# Nanobody design against a gluconate 2-dehydrogenase subunit 3 family protein

The target was a bacterial protein of the gluconate 2-dehydrogenase subunit 3 family, possibly a single domain of it, and the binder was a 117-residue nanobody. All structures and binding outcomes here came from computation, not measurement.

Target sequence: MEVLEPAEWDFLMCLARRIVPESSQLDPAGEAEFRAVITGALGARPAAVRRQIGILLKILRWAPVLRYGRPLDRLSPAKQIAALSWFQDGPVTLLRKGFWGLKAMVFMGYYGRAAGAQAVGWKPSFDGNAELERGAGR

Starting nanobody: QVQLVESGGGLVQAGGSLRLSCAASGISSSFDIMAWYRQDPGKQRALVARIEKDGTTYYDDSVKGRFTISRDNAKNTVHLQMNSLKPEDTAVYYCNAVDKKRLEKYWGQGTQVTVSS

Predicted starting complex, target first:
């Protein structure tokens, strides 16, 4: 029934702090709601999607060792942002699409918490995201 | 380019009222979410109130019953009516807008609200 392992949750929260810095102010109830939104969204997906997310989280965590000698979650905030920017804007298409999906998940978890989480029509996608438009912001 | 410009902040006595306004420019479609955050010295921004395109609202417990958020989707404006102000409401208030389709968020410059006792 767990959609992500505890270590995957910890890393996802690390990513959330860089993607939406205001998420650092969540109290325990807010974090529980964040997790609940994501759990609901992932729970409706095939197990293969959840497995792909776990693999992507590992890739994002460990790839920075090649440049910085440390995993992403052990880097300074400035280096974390630089690494994520490279995933988002770099040459590897799979990482760009993967990171877009994780960003969507973080947006859904954070912005979907309040009052109407069930009323928010967010649909995360990691396979050919129809929202891939030119000029997408940071 | 999208810009959010806040107005309406200032100094007010405890028990008083202020109305914050935020206007968006550089975009013709309405945002999915508009919100007000506030930042206490030494802390990160915290959500105060938000309003979705369909009018659904959320308020932080500390402001329920005192603050009212509203929006005009055609003009991409959001307002925060702040009544019964307390010294602990003193903060810089930031306008926020979210475009879910593009996964983009925008912030205003902030407006100071100071409530004296």
């Amino acid at each position: 029934m767990e959609v992500l392992e505890p270590a995957e949750w910890d890393f996802l929260m690390c990513l959330a702090r860089r993607i939406v810095p205001e998420s650092s102010q969540l109290d325990p109830a807010g974090e529980a709601e964040f997790r609940a939104v994501i759990t609901g969204a992932l729970g409706a997906r095939p197990a293969a999607v959840r497995r792909q997310i776990g693999i992507l989280l590992k890739i994002l965590r460990w790839a920075p060792v090649l440049r910085y000698g440390r995993p992403l979650d052990r880097l300074s905030p400035a280096k974390q942002i630089a690494a994520l920017s490279w995933f988002q804007d770099g040459p590897v298409t799979l990482l760009r699409k993967g990171f877009w999906g994780l960003k969507a998940m973080v947006f859904m978890g954070y912005y979907g918490r309040a009052a109407g989480a069930q009323a928010v029509g967010w649909k995360p996608s990691f396979d050919g995201n129809a929202e891939l438009e030119r000029g997408a912001g940071r | 380019q999208v810009q959010l410009v806040e107005s309406g902040g200032g100094l007010v006595q405890a028990g008083g009222s202020l109305r914050l306004s935020c206007a968006a420019s550089g975009i013709s479609s309405s945002f999915d979410i508009m919100a007000w955050y506030r930042q206490d010295p030494g802390k990160q921004r915290a959500l105060v109130a938000r309003i979705e395109k369909d009018g659904t609202t959320y308020y932080d417990d500390s402001v329920k019953g005192r603050f009212t958020i509203s929006r005009d989707n055609a003009k991409n404006t959001v307002h925060l009516q702040m009544n019964s102000l307390k010294p602990e409401d003193t903060a810089v208030y930031y306008c926020n807008a979210v475009d879910k389709k593009r996964l983009e968020k925008y912030w205003g410059q902030g407006t100071q609200v100071t409530v004296s006792s």

The site spanned target residues I19 to Q25, W100 to A119, and E131, mostly in helices, with V20 and R113 to G116 in loops. Numbering is sequential along each chain and follows no antibody scheme. Changes always refer to the binder. Each variant was built on and compared with the reference, the best design up to that point.

Variant 1. E52D shortened an acidic side chain in CDR2 of the starting design, which had no reliable placement and so no assignable contacts. The predicted gain was large, and this became the reference. D52 itself made no lasting contact with the target, so its contacts did not explain the result.

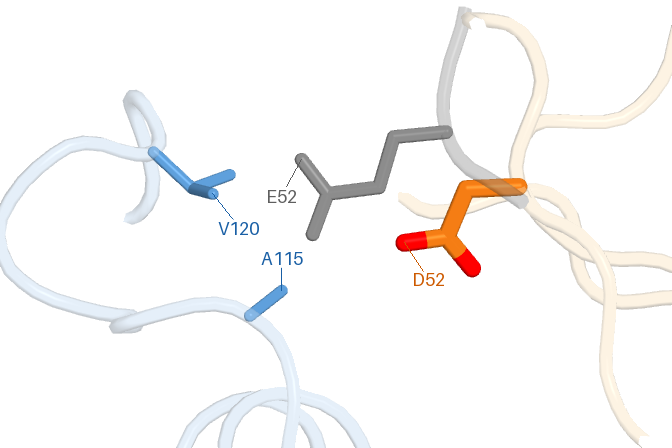
E52D near target A115 and V120, with the old side chain gray, the new one orange and target residues blue. Each close-up shows one of several predicted models, with close polar atoms joined by dashes; the text goes by what most predictions agree on, which may be fewer bonds.

Variant 2. D52W+L103M changed that aspartate and a CDR3 leucine that lay against target W100, K103, A104 and F107, its backbone hydrogen-bonded to target K103. The modelled interface deteriorated sharply, leaving no dependable pose. Either the tryptophan's bulk or the loss of leucine's branched shape could have been responsible.

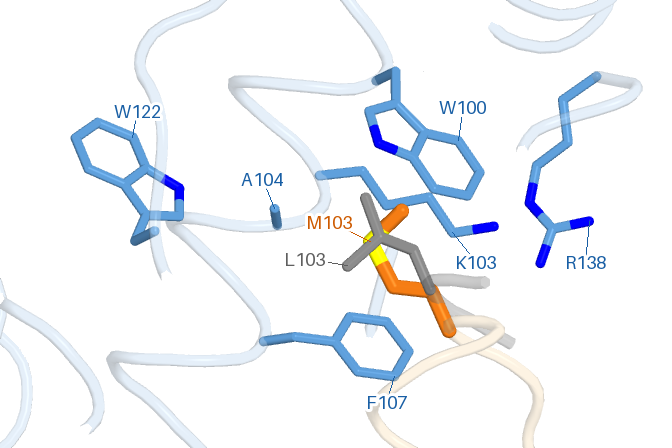
L103M with target W100, K103, A104 and F107.

Variant 3. V98M+K100M+L103M placed three methionines in CDR3. Binder V98 had rested on target F107 and Y111, K100 on target W122, and L103 on the patch around target A104. A large predicted loss followed, with no settled placement. All three replacements were nonpolar, so hydrophobicity alone seemed insufficient.

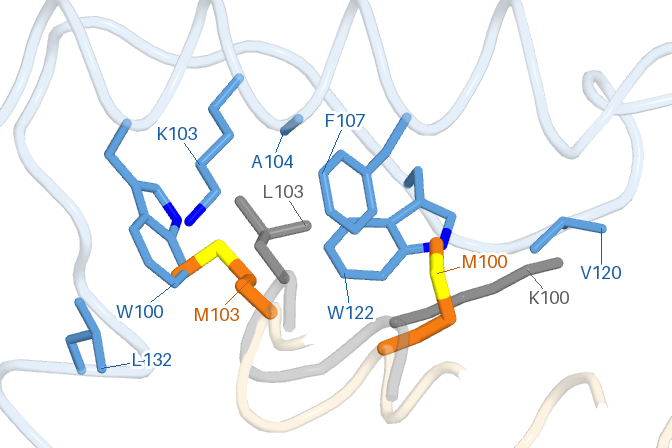
L103M and K100M, overlaid on the reference pose, with target W100, F107 and W122.

Variant 4. R50L+V98I+K100R replaced a CDR2 arginine hydrogen-bonded to the backbone of target Y111, along with the residues touching target F107, Y111 and W122. The modelled interface deteriorated greatly and the pose became uncertain. Leucine cannot supply that hydrogen bond, though the two enlarged side chains may also have mattered.

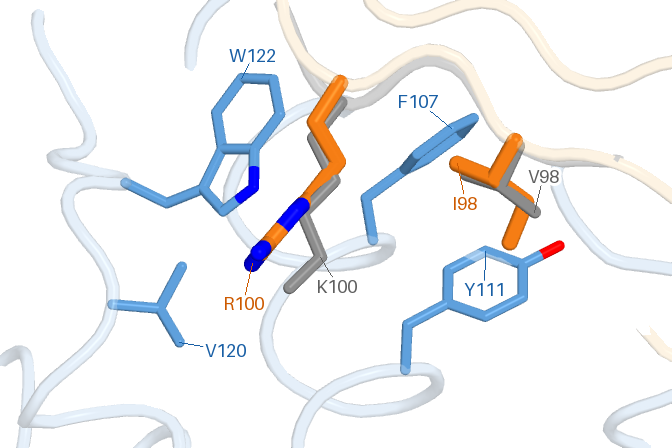
K100R and V98I, overlaid on the reference pose, with target F107, Y111 and W122.

Variant 5. D52A removed a carboxylate that had no steady partner on the target. The result was a large predicted loss and no reliable pose. Direct contacts offered no explanation; in this background the aspartate may have influenced loop shape or overall charge.

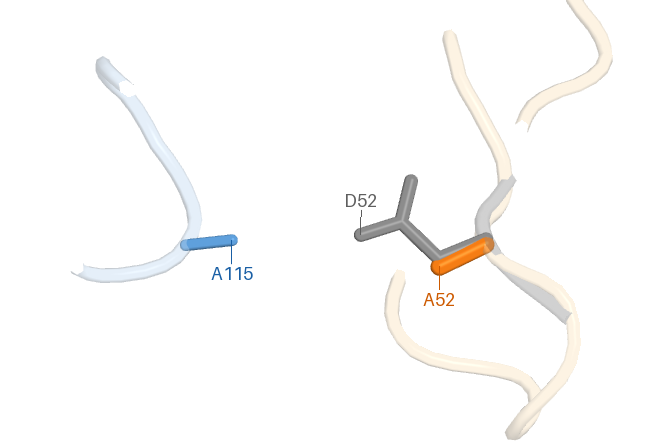
D52A, overlaid on the reference pose, with target A115.

Variant 6. Y58S+E104F changed a CDR2 tyrosine lying on target A114 and a CDR3 glutamate that grazed target K103 and F107. The modelled interface deteriorated severely, with no clear placement remaining. The effects of removing one ring and adding another could not be separated.

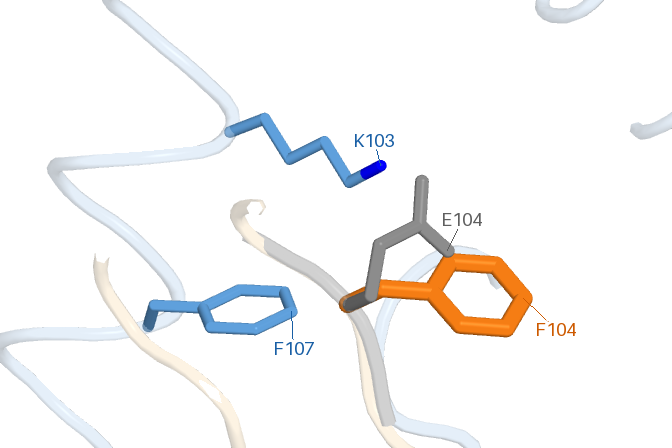
E104F, overlaid on the reference pose, with target K103 and F107.

Variant 7. L103A trimmed the leucine seated against target W100, K103, A104 and F107. This alone caused a large predicted loss and unsettled the pose. Alanine can make the same backbone hydrogen bond, so the missing nonpolar contact was the likely cause.

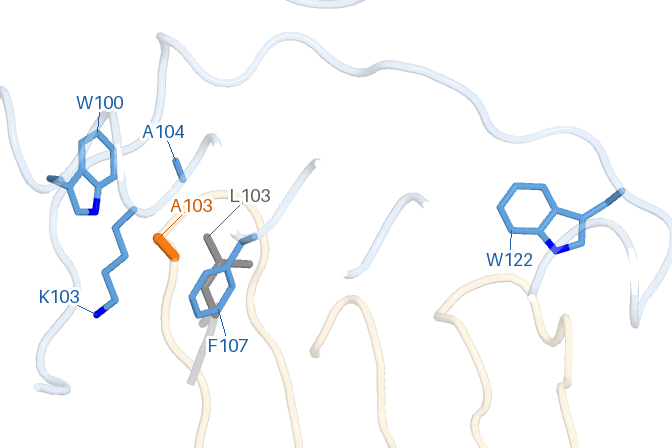
L103A with target W100, K103, A104 and F107.

Variant 8. R50S+K101T+E104A removed the arginine bonded to the target Y111 backbone and two CDR3 residues that only brushed the target, K101 at W100 and E104 at K103 and F107. The predicted loss was large, and no trustworthy pose emerged. Serine's short reach was a plausible cause, but was not isolated.

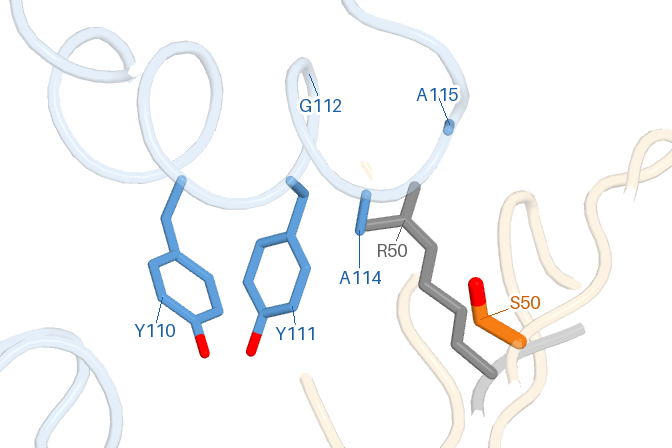
R50S with target Y110, Y111 and A114.

Variant 9. V98N+L103F altered the two aliphatic residues that shared target F107. The modelled interface deteriorated badly and lost its defined placement. A polar amide may have suited the aromatic surface poorly, or the phenyl ring may have crowded the leucine's space.

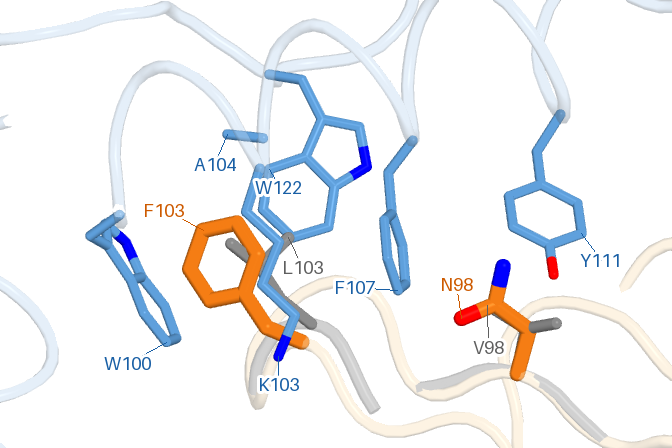
L103F and V98N, overlaid on the reference pose, with target W100, F107 and Y111.

Variant 10. K101R exchanged positive side chains at a position just touching target W100. Predicted binding was essentially unchanged, and the reference was retained. Arginine made the same glancing contact, consistent with a peripheral position.

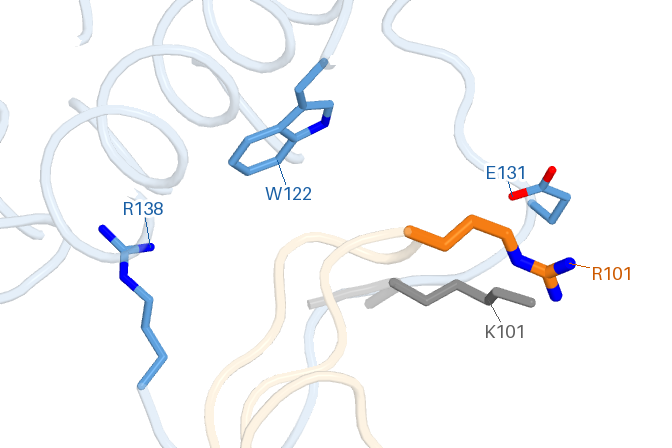
K101R with target W122, E131 and R138.

Variant 11. V98F+L103W+K105N put rings at both positions beside target F107 and replaced a CDR3 lysine that lay on target V20 and hydrogen-bonded to the backbone of target I19. A large predicted loss left the pose unresolved. Crowding and asparagine's shorter reach were both possible reasons.

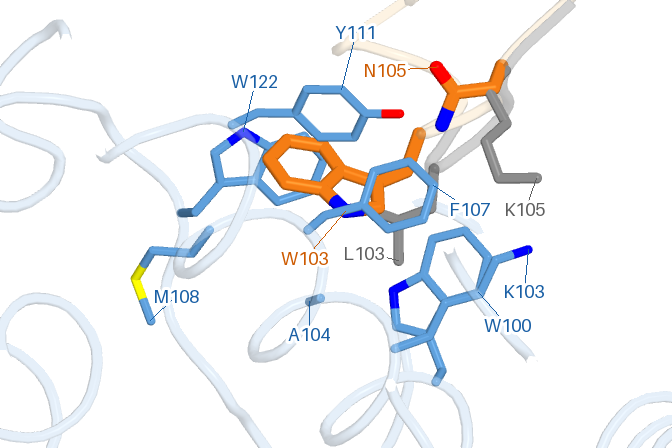
L103W and K105N, overlaid on the reference pose, with target W100, F107 and Y111.

Variant 12. R50Q+L103A changed the arginine bonded to target Y111 and the leucine on the patch around target A104. The modelled interface deteriorated steeply, without a stable placement. L103A had done as much alone, so this revealed little about glutamine.

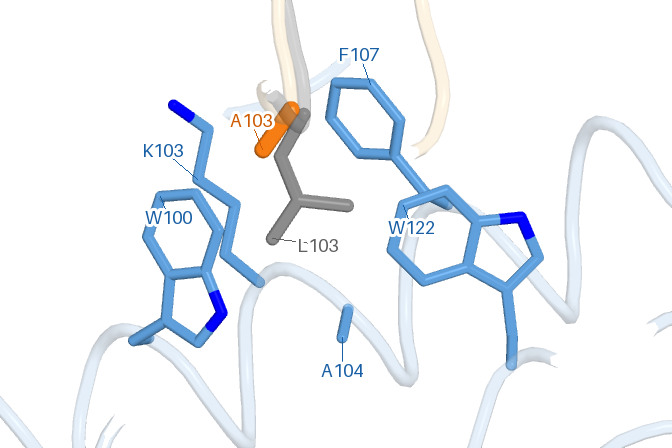
L103A, overlaid on the reference pose, with target W100, A104 and F107.

Variant 13. R102S+L103Y+K105R changed a CDR3 arginine skimming target W100, the neighboring leucine, and the lysine reaching target I19 and V20. The predicted loss was again large, with no credible pose. Tyrosine may have been too bulky, although the other changes confounded that reading.

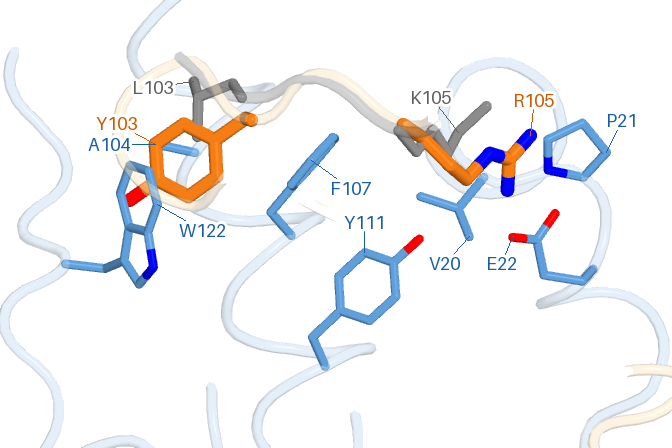
L103Y and K105R, overlaid on the reference pose, with target V20, A104 and F107.

Variant 14. D52A+K100M replaced the aspartate without a steady contact and the lysine resting on target W122. The modelled interface improved, and this became the reference. Binder M100 lay against target F107, M108 and V120, while A52 grazed target A119. Binder I33 also reached target V120, and R50 gained a hydrogen bond to the target R113 backbone despite their like charges. Since D52A alone had been unfavorable, methionine's fit to this nonpolar surface probably helped. However, K100M was never tested alone and had fared poorly alongside V98M+L103M.

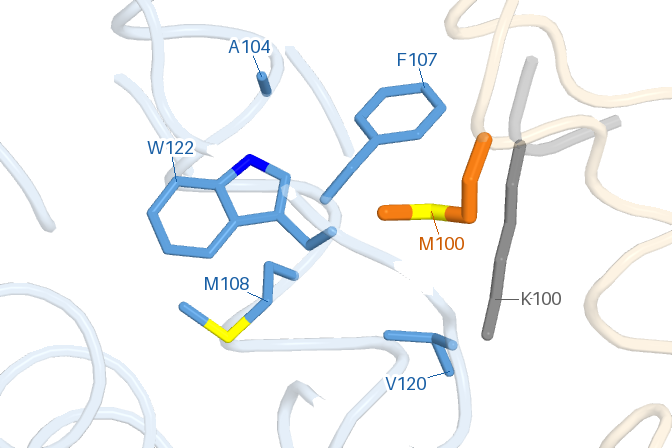
K100M with target F107, M108, V120 and W122.

Variant 15. Y58D replaced the ring lying on target A114 with a small acid. The prediction hardly moved, and the reference stood. D58 made only light contact with target A114; binder M100 gained target Y111, while I33 lost target V120. The ring appeared dispensable in this background.

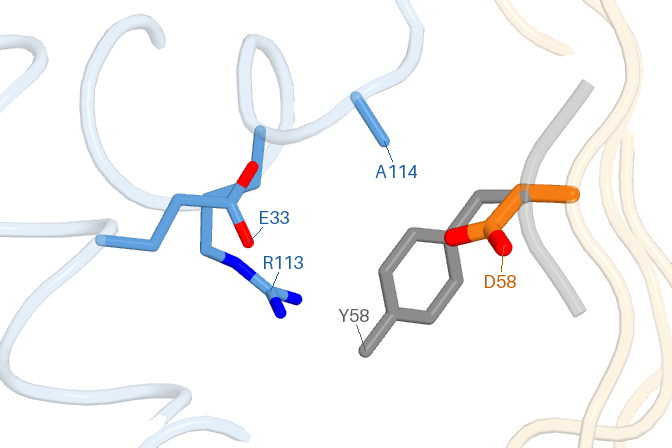
Y58D with target E33, R113 and A114.

Variant 16. T56N+Y58D+E104L changed CDR2 residues resting on target A115 and A114, plus the glutamate now brushing target F107 and R138. A predicted gain made this the reference. N56 stayed against target A115, and D58 both touched that residue and hydrogen-bonded to its backbone. L104 only grazed target K103 and F107. Binder M100 added target Y111, while K101 lost target E131. A carboxylate suits an exposed backbone amide, but Y58D alone had been neutral, so the gain apparently needed at least one of the other changes.

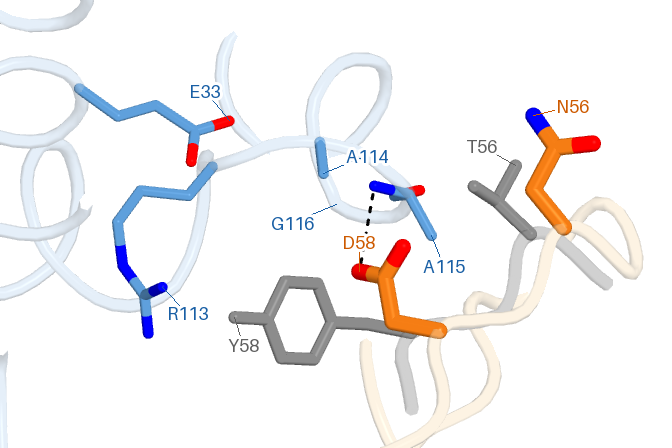
Y58D and T56N with target R113, A114, A115 and G116.

Variant 17. M100N+L103F replaced the methionine on target F107, M108 and Y111 and the leucine on target W100, K103, A104 and F107. The modelled interface deteriorated drastically, and its placement became unreliable. Added polarity at one position or added bulk at the other could have disrupted the nonpolar contact.

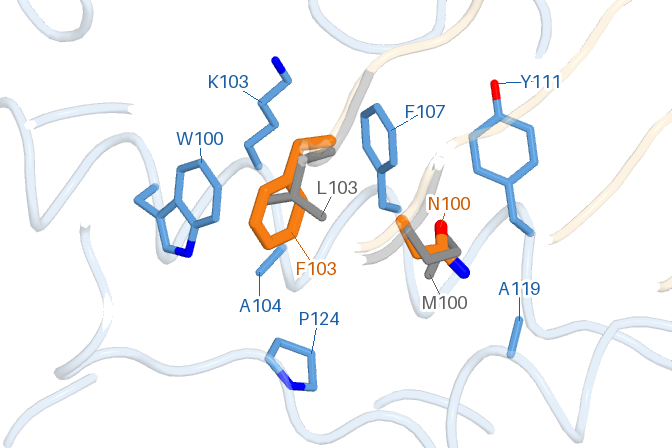
L103F and M100N, overlaid on the reference pose, with target F107, Y111 and A119.

Variant 18. A52V+D54E enlarged two CDR2 residues that lightly touched target A115, with D54 also brushing target Q118. Predicted binding stayed about level, and the changes were not kept. V52 settled against target A119, and E54 skimmed target Q118 and A119. Binder Q44 lost hydrogen bonds to target S24 and Q25 but met target P21, K105 gained target F107, and N56 left target A115. These gains and losses may have cancelled.

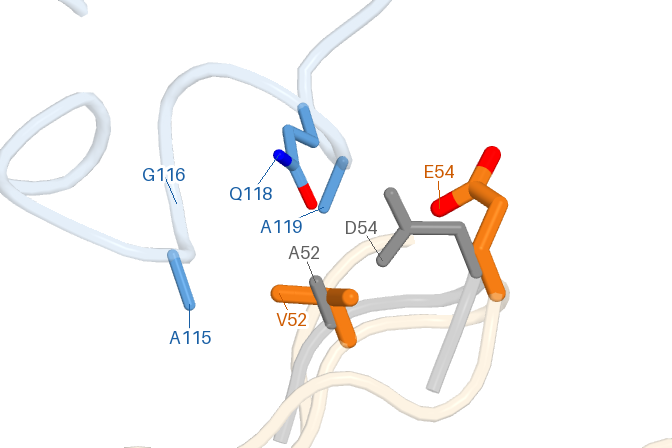
A52V and D54E with target A115, Q118 and A119.

The best design overall was variant 16, carrying E52A+T56N+Y58D+K100M+E104L relative to the start. It showed a large predicted gain over the start and a confidently modelled interface.

Final nanobody: QVQLVESGGGLVQAGGSLRLSCAASGISSSFDIMAWYRQDPGKQRALVARIAKDGNTDYDDSVKGRFTISRDNAKNTVHLQMNSLKPEDTAVYYCNAVDMKRLLKYWGQGTQVTVSS

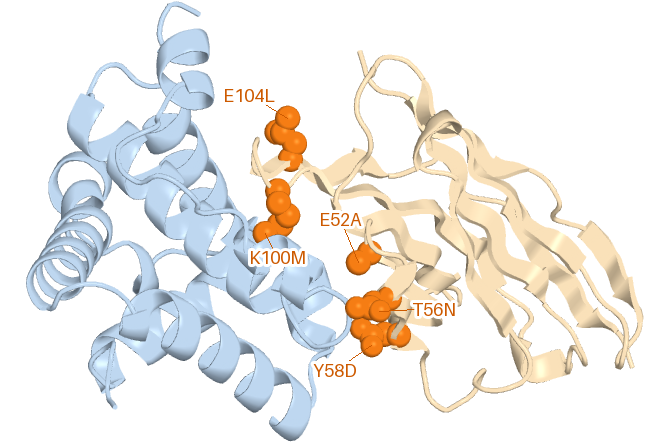
The whole final complex, with the target pale blue, the binder pale orange and side chains differing from the start as orange spheres.

The predictions favored a nonpolar CDR3 face centered on target F107, with binder V98 and M100 also covering target Y111, and L103 against target W100, K103 and A104. Leucine at binder 103 had the most direct support: alanine alone caused a large predicted loss, and so did every combination containing methionine or an aromatic there. Changes to binder V98, R50 and K105 also fared poorly, though only ever in combination.

Around this core, the favored design used polar side chains to reach target backbone: binder R50 to Y111 and R113, D58 to A115, and K105 to I19. Binder R102 formed a salt bridge with target E131. In the framework, binder Y37 and W107 lay against target E22, Y37 hydrogen-bonded to target Y110, and Q44 to target S24 and Q25; these three positions were never varied.

Binder positions 54, 58 and 101 tolerated some substitution, while position 52 depended on context and took small nonpolar residues only once M100 was present. The predictions favored exploring these edges while avoiding a different size at binder 103, added bulk or polarity at 98, and loss of the long basic side chains at 50 and 105.